Minibinder variants against a Bacillaceae restriction modification specificity protein

The target was a restriction modification system DNA specificity domain-containing protein from Bacillaceae.

Target sequence: MSIEEVCELISDCPHSTPKYIEEGQYPAIRSSDIELGKVDIINAKRVSEQDYLDRTKRIEPQKGDIIYCREGSGDVGKAVGKAGLLLDDKVCLAQRVVLLRPNIEQVLPTYFVYALNSPIMLKQVPLNISQTTSPRINISTLRKLSLPIAPPEIQQNIVNIIEKCLDIEQQANNFYKLDGNLDALRQSILAKALRGELGTNDPSEENAIELLKEVLQEKVK

Starting binder sequence: SYREEIEELFEDAIETSEELYEEMKKRLPEVVFEILGGWFESFMKSLEGLAELNKKVGDDEEEFREYLEKVKKFRKRWDELVEKYEEFVEEQ

This is the structural model for those sequences.
Amino acid sequence: MSIEEVCELISDCPHSTPKYIEEGQYPAIRSSDIELGKVDIINAKRVSEQDYLDRTKRIEPQKGDIIYCREGSGDVGKAVGKAGLLLDDKVCLAQRVVLLRPNIEQVLPTYFVYALNSPIMLKQVPLNISQTTSPRINISTLRKLSLPIAPPEIQQNIVNIIEKCLDIEQQANNFYKLDGNLDALRQSILAKALRGELGTNDPSEENAIELLKEVLQEKVK
Amino acid sequence: SYREEIEELFEDAIETSEELYEEMKKRLPEVVFEILGGWFESFMKSLEGLAELNKKVGDDEEEFREYLEKVKKFRKRWDELVEKYEEFVEEQ
Repeated sequence: MSIEEVCELISDCPHSTPKYIEEGQYPAIRSSDIELGKVDIINAKRVSEQDYLDRTKRIEPQKGDIIYCREGSGDVGKAVGKAGLLLDDKVCLAQRVVLLRPNIEQVLPTYFVYALNSPIMLKQVPLNISQTTSPRINISTLRKLSLPIAPPEIQQNIVNIIEKCLDIEQQANNFYKLDGNLDALRQSILAKALRGELGTNDPSEENAIELLKEVLQEKVK
Repeated sequence: SYREEIEELFEDAIETSEELYEEMKKRLPEVVFEILGGWFESFMKSLEGLAELNKKVGDDEEEFREYLEKVKKFRKRWDELVEKYEEFVEEQ
């Protein structure tokens, strides 16, 4: 089934740059606010009430909505295709994201975010990115992407199994928890393993592996 | 040796995971296999990556004693995952 077929609503973010203020009350959600399939508002940049009202005039994000990253930021292309489940009300969209509202008769919000973040979906995203100065996926293309949508009555059971796998992977990462300066390196290696990117002859990957080896030897001491 | 015990635990987990993946492919409806099999394949690649890192870490087997206890806890959680999957398949 396509994203369009399982969504009640698909809406682009406002294209204007939000006017961020340090003491604003309303989070403006960007790709950096999405982690582990969830939207985290704690460190999100904020806007005034007026800007919030302006940015939610057409569509107001609500709990159960999915915020999808359609354009890269920072590291080229890495954010594209990342999806987060919104757990809070009274947020607005910043730039370079799309709001997806699942039709709950067809797909659970939790199932939908795991399908969007699935390895099979993440492998398709690079094939659909424009070759501009800012890599992105067009909404018209996004609407047509195909998802593995199981029958609604078994979706929660599938979610439970996926969450157990993710919990075990997180605990495996804790085996190699290092001093803070090497945690990012470990996460990069594990993320590449999840995407099937290990095994390239990239010198930076070989250096990362050697550094991890050295730290593991020091940790055992 | 503690290192040999750790390697055996990972190798056994990888072998069992490969068997489970092939069972998923045979028993699950295609749409269910596309999502569960995909996530599980990524999980298997993570196990293989960890096993390769363990082969490259040091040669002082006594320093692996505390590490072995952590690997045993990981394996217990892995066995719980296999049990949950088996329950799901039987409900099919």

All structures and outcomes came from comparing computed models, and none was measured.

The first mutant was G38D/V57A/L81D. In the starting binder, G38 grazed target P119, loop residue V57 had no consistent partner, and L81 on helix 3 lay against target K164, C165 and I168. Predicted binding after these substitutions was far weaker, so the start remained the running best. The mutant could not be placed reliably on the target. Burying a charge at position 81 was a plausible cause, although D38 may also have contributed.

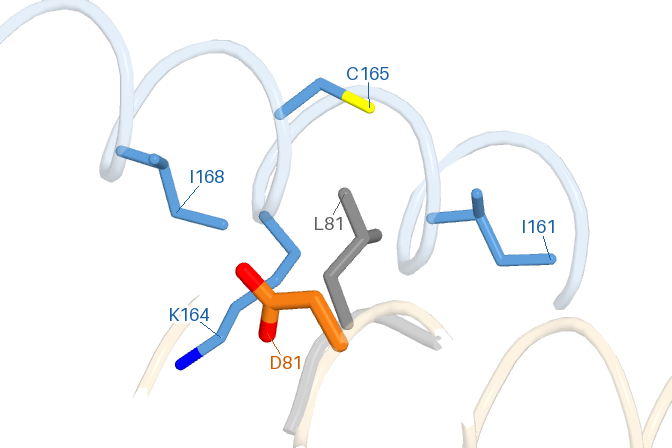
L81D, laid onto the starting pose, with the old side chain gray, the new one orange and target I161, K164, C165 and I168 blue. Each close-up shows one of several predicted models, with close polar atoms joined by dashes; the text follows the consensus of the predictions, so the two can differ.

G38S/S42R changed two small helix 2 residues that only brushed the target, G38 at P119 and S42 at P119 and E169. If these substitutions were made, binding would probably be improved, and the mutant became the running best. In a shifted pose, both new residues met target P119. S38 also packed against target I120 and hydrogen-bonded to its backbone, while R42 formed a salt bridge with target E169. Both apparently reached partners that the shorter residues had left largely unused.

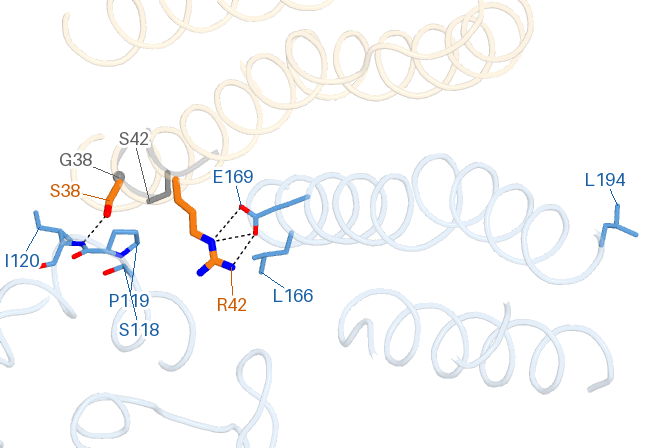
S42R and G38S near target P119, I120 and E169.

I35L/S38M/W39Y altered neighboring helix 2 residues. I35 touched target Y111, A115, P148, I158 and I162, and S38 met target P119 and I120. W39 hydrogen-bonded to the backbone of target Y114 and lay among Y114, N117, S118, P119, I162 and L166. Engineered into the running best, the substitutions greatly loosened predicted binding and were dropped. The pose moved, M38 lacked the serine's hydrogen bond, and L35 and Y39 packed less widely. These losses probably added up, but no single substitution could be blamed.

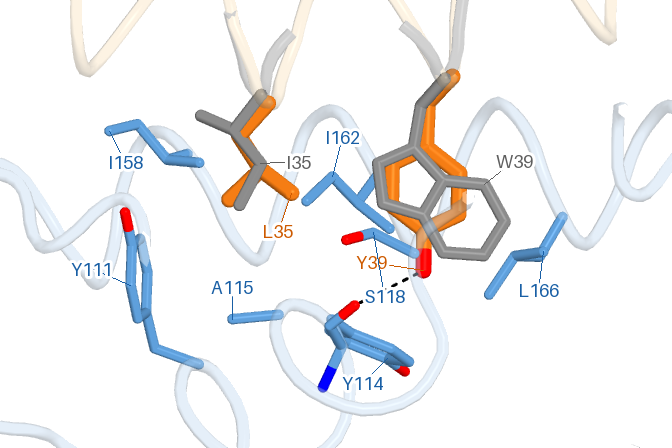
W39Y and I35L near target Y111, Y114, I162 and L166, with the old binder laid onto the new pose.

In L50E/K70L, the replaced leucine had rested on target Y176, and the lysine had touched target F175 and paired with D179. Modelled binding after the change was weaker, and the running best stood. The binder shifted, with E50 keeping target Y176 and reaching L190 and R186, the latter through a salt bridge. L70 lost steady contact, and although residues near the binder's N terminus gained packing, E34, I35 and F74 each lost some. The new contacts apparently did not repay those given up.

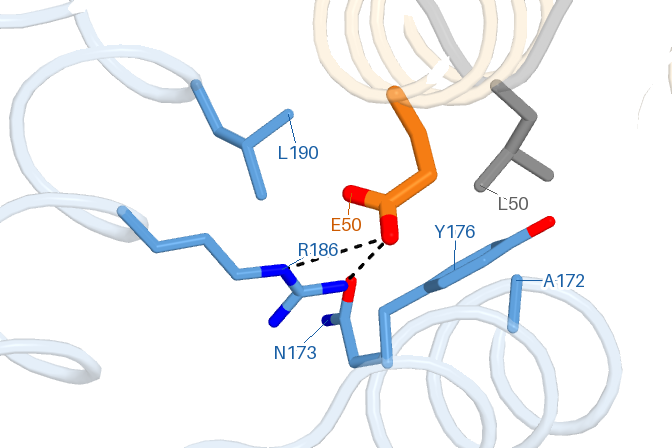
L50E near target Y176, R186 and L190, with the old binder laid onto the new pose.

V32L/Y85I involved V32 on helix 2, which skimmed target A150, I154 and I158, and Y85 on helix 3, which lay on target I161 and C165. If this pair were introduced, binding would be expected to improve greatly, and it was carried forward. L32 packed against target A150 and I154, while I85 kept target I161. In the adjusted pose, binder F43 reached target C165 and binder R77 packed against target Q171. A longer aliphatic side chain and a less bulky one may together have fitted this hydrophobic surface better.

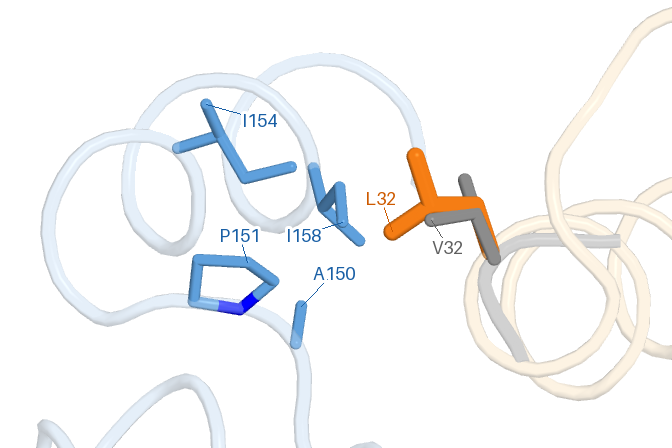
V32L near target A150, I154 and I158, with the old binder laid onto the new pose.

E34R/L36F replaced a helix 2 glutamate lying on target I120 and P148 and a leucine touching target I161. Built into the running best, it loosened computed binding sharply and was not kept. R34 retained the same partners and F36 added target I162, but the pose shifted, separating binder I35 from target I158 and breaking the hydrogen bond from binder Y67 to target Y176. The larger ring may have displaced the helix, though the charge reversal could not be excluded.

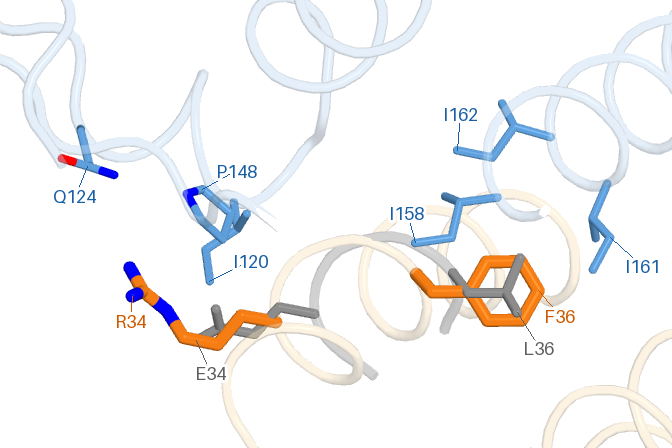
E34R and L36F near target I120, P148, I161 and I162.

F43A/F64L/K70Q spanned helices 2 and 3. F43 contacted target C165 and E169, F64 had no regular partner, and K70 leaned on target F175. Predicted binding after these substitutions was stronger, making this the running best. A43 still touched target C165 and made a hydrogen bond to E169 through its own backbone, Q70 kept target F175, and L64 stayed off the interface. Binder R42 and K84 gained packing, while S46 and Y67 lost hydrogen bonds. Removing the ring at 43 may have let the helices settle better, but its effect was not isolated.

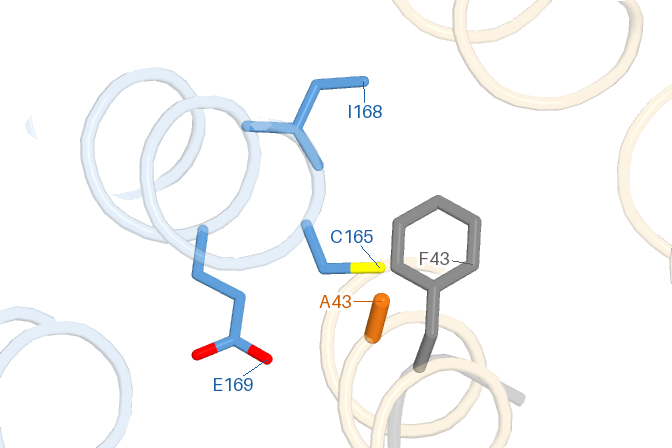
F43A near target C165, I168 and E169.

V57S/F88L changed a loop valine at the fringe of target D179 and a helix 3 ring covering target N157, I158 and I161. If it were made, binding would probably be about the same, so it was not adopted. S57 had no stable contact and L88 only grazed the target, while binder F74 gained target F175. The ring at 88 seemed less important than its contacts suggested.

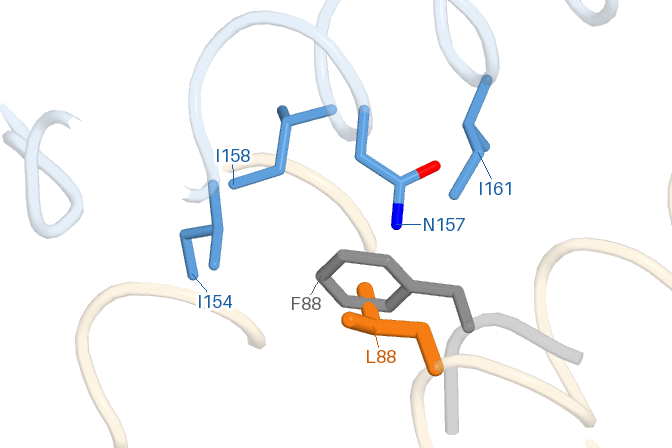
F88L near target N157, I158 and I161.

W39Y/G49L altered the tryptophan lodged between target Y114, P119, I162 and L166, and a glycine whose backbone hydrogen-bonded to target Y176. Engineered into the running best, the pair roughly preserved predicted binding and was set aside. Y39 filled much the same site and hydrogen-bonded to the backbones of target Y114 and S118, while L49 had no steady partner. Tyrosine thus appeared able to stand in for tryptophan in this setting.

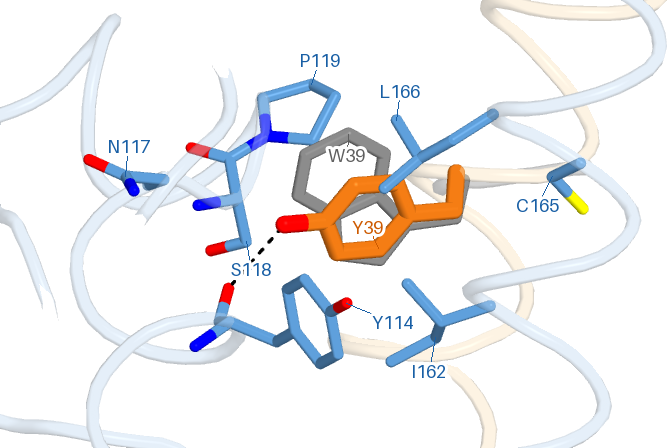
W39Y near target Y114, S118, I162 and L166.

E52F/R77Q replaced E52, which had no lasting target contact, and R77 on helix 3, which touched and hydrogen-bonded to target Q171. Computed binding afterward was essentially the same, and the running best stayed. F52 reached target S204 and E205, and Q77 remained against target Q171 while hydrogen-bonding to K164. One polar contact probably replaced another, with little apparent benefit from placing a ring on polar residues.

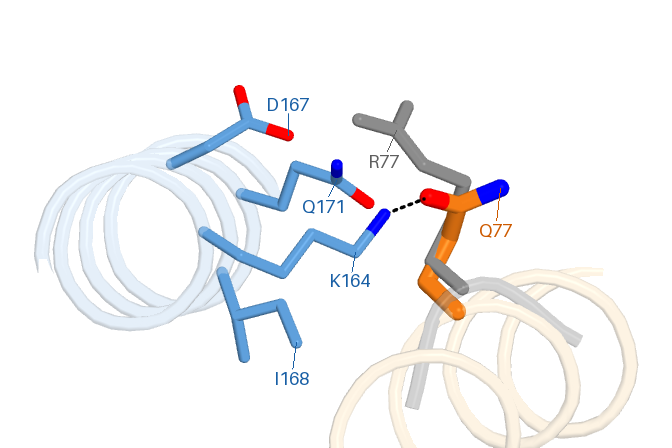
R77Q near target K164, D167 and Q171.

W39M/W78N removed two tryptophans, W39 from its site beside target Y114 and W78 from against target I168. If both were replaced this way, the models indicated, binding would be compromised, and the mutant was dropped. M39 touched target S118, I162, C165 and L166 but could not donate the hydrogen bond to Y114, and N78 hardly reached target I168. Binder I35 and S38 also lost packing. Losing a hydrogen-bonding ring at 39 was a likely cause, though the smaller, polar N78 may have shared the blame.

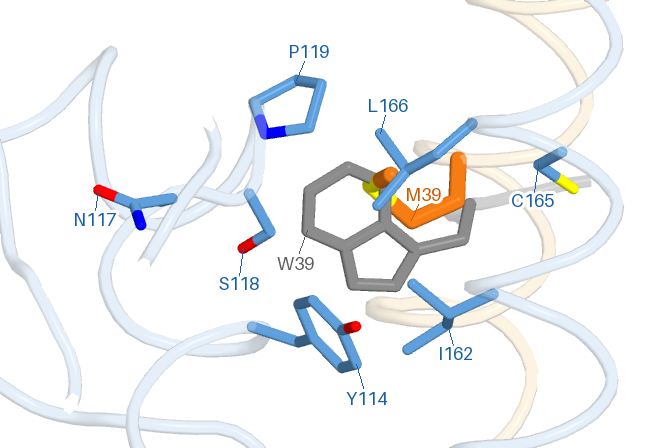
W39M near target Y114, S118, I162 and L166.

E34D/L53Y/N54I lay along helix 2, where E34 met target I120 and P148, L53 met target Y176 and L212, and N54 had no consistent partner. Predicted binding after the change was about the same, so it was not retained. D34 kept the glutamate's partners, Y53 and I54 reached target F175, and Y53 hydrogen-bonded to target D179. Lost packing on target L212 and A172 may have offset these gains.

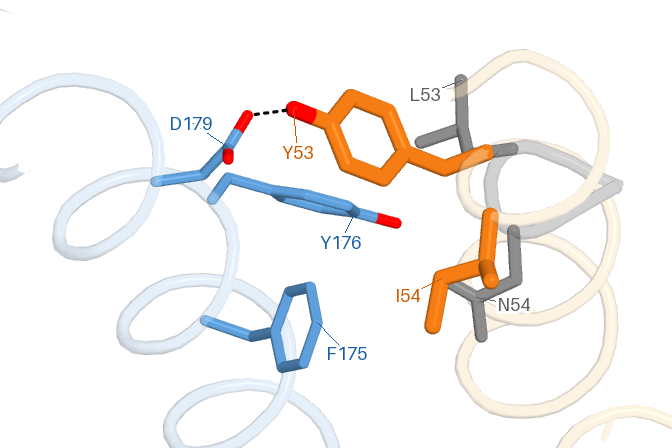
L53Y and N54I near target F175, Y176 and D179, with the old binder laid onto the new pose.

E34Q/I35L changed the same glutamate and its neighbor, which sat on target A115, P148, I158 and I162. If it were made, binding would probably be largely untouched, and the running best was kept. Q34 made only glancing contact, and L35 traded target I158 for Y111, suggesting that either branched side chain suited the site. With I35L and W39Y each tolerated in later backgrounds, the loss with I35L/S38M/W39Y may have come from M38 or from the combination.

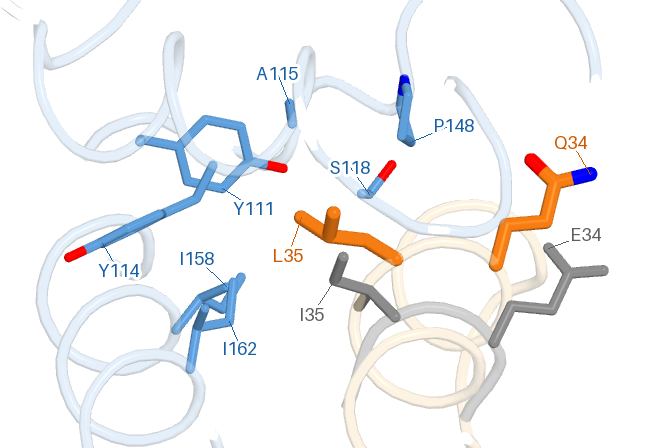
I35L and E34Q near target Y111, A115, P148 and I162.

R77E/F88K reversed the charge facing target Q171 and put a lysine where the ring had covered target N157, I158 and I161. Engineered into the running best, it left modelled binding much as before and was not carried forward. E77 formed a salt bridge with target K164 but sat near the like-charged D167, and K88 hydrogen-bonded to target N157. Both positions seemed to have enough polar partners nearby to accommodate a charge.

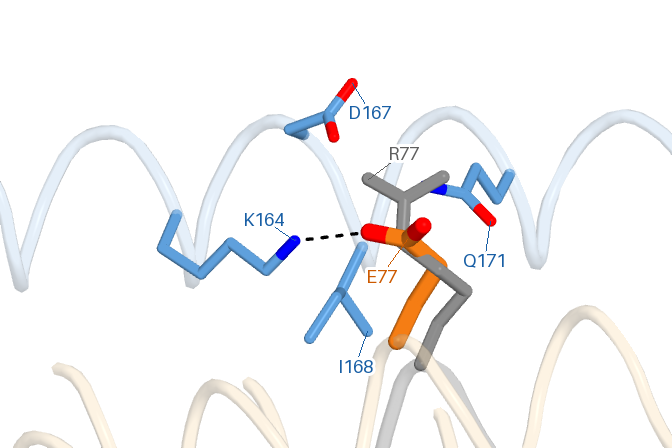
R77E near target K164, D167 and Q171.

S46E/V71M lengthened two residues in marginal contact, S46 with target E169 and A172, and V71 with target F175. Expected binding after these substitutions was about the same, leaving the running best in place. E46 packed against target E169 and hydrogen-bonded to Y176, while M71 gained target F175 as binder Y67 lost it. That exchange, and the closeness of two acidic side chains, may explain the lack of a net gain.

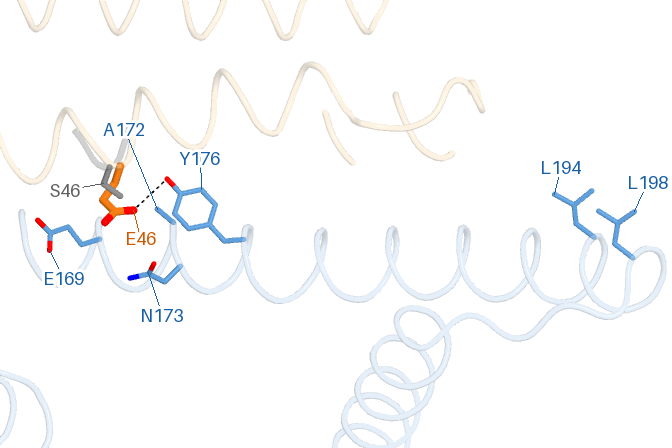
S46E near target E169, A172 and Y176.

The best design overall carried V32L/G38S/S42R/F43A/F64L/K70Q/Y85I. Its predicted binding ranked far above that of the start, and its interface was modelled with confidence.

Final binder sequence: SYREEIEELFEDAIETSEELYEEMKKRLPEVLFEILGSWFERAMKSLEGLAELNKKVGDDEEELREYLEQVKKFRKRWDELVEKIEEFVEEQ

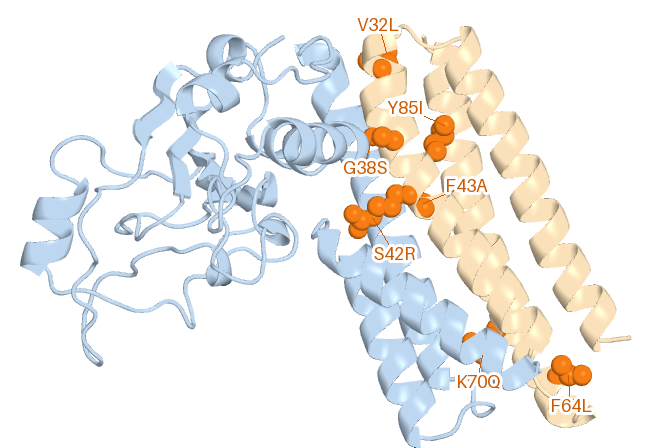
The final complex, with the target pale blue, the binder pale orange and side chains that differ from the start as orange spheres.

The predictions favored a binder that laid helices 2 and 3 along the target's largely hydrophobic surface. Aliphatic residues at binder positions 31, 32, 35, 36, 81 and 85 covered the target from P148 to I168, and binder L50, L53, Y67, Q70 and F74 covered target A172, F175 and Y176. Position 39 suited an aromatic ring able to hydrogen-bond to the backbone of target Y114. Around it, the favored combination was serine at 38 beside target I120, arginine at 42 paired with target E169, and alanine at 43. Binder positions 77 and 88 accepted varied chemistry, and added contacts at 46, 52 to 54 and 71 brought no clear gain.

The predictions disfavored mutants that put acidic residues at 38 and 81 or at 50, combined arginine at 34 with phenylalanine at 36, placed methionine at 38, or removed the rings at both 39 and 78. Because every substitution was made alongside others, these cautions applied most firmly to the combinations tried.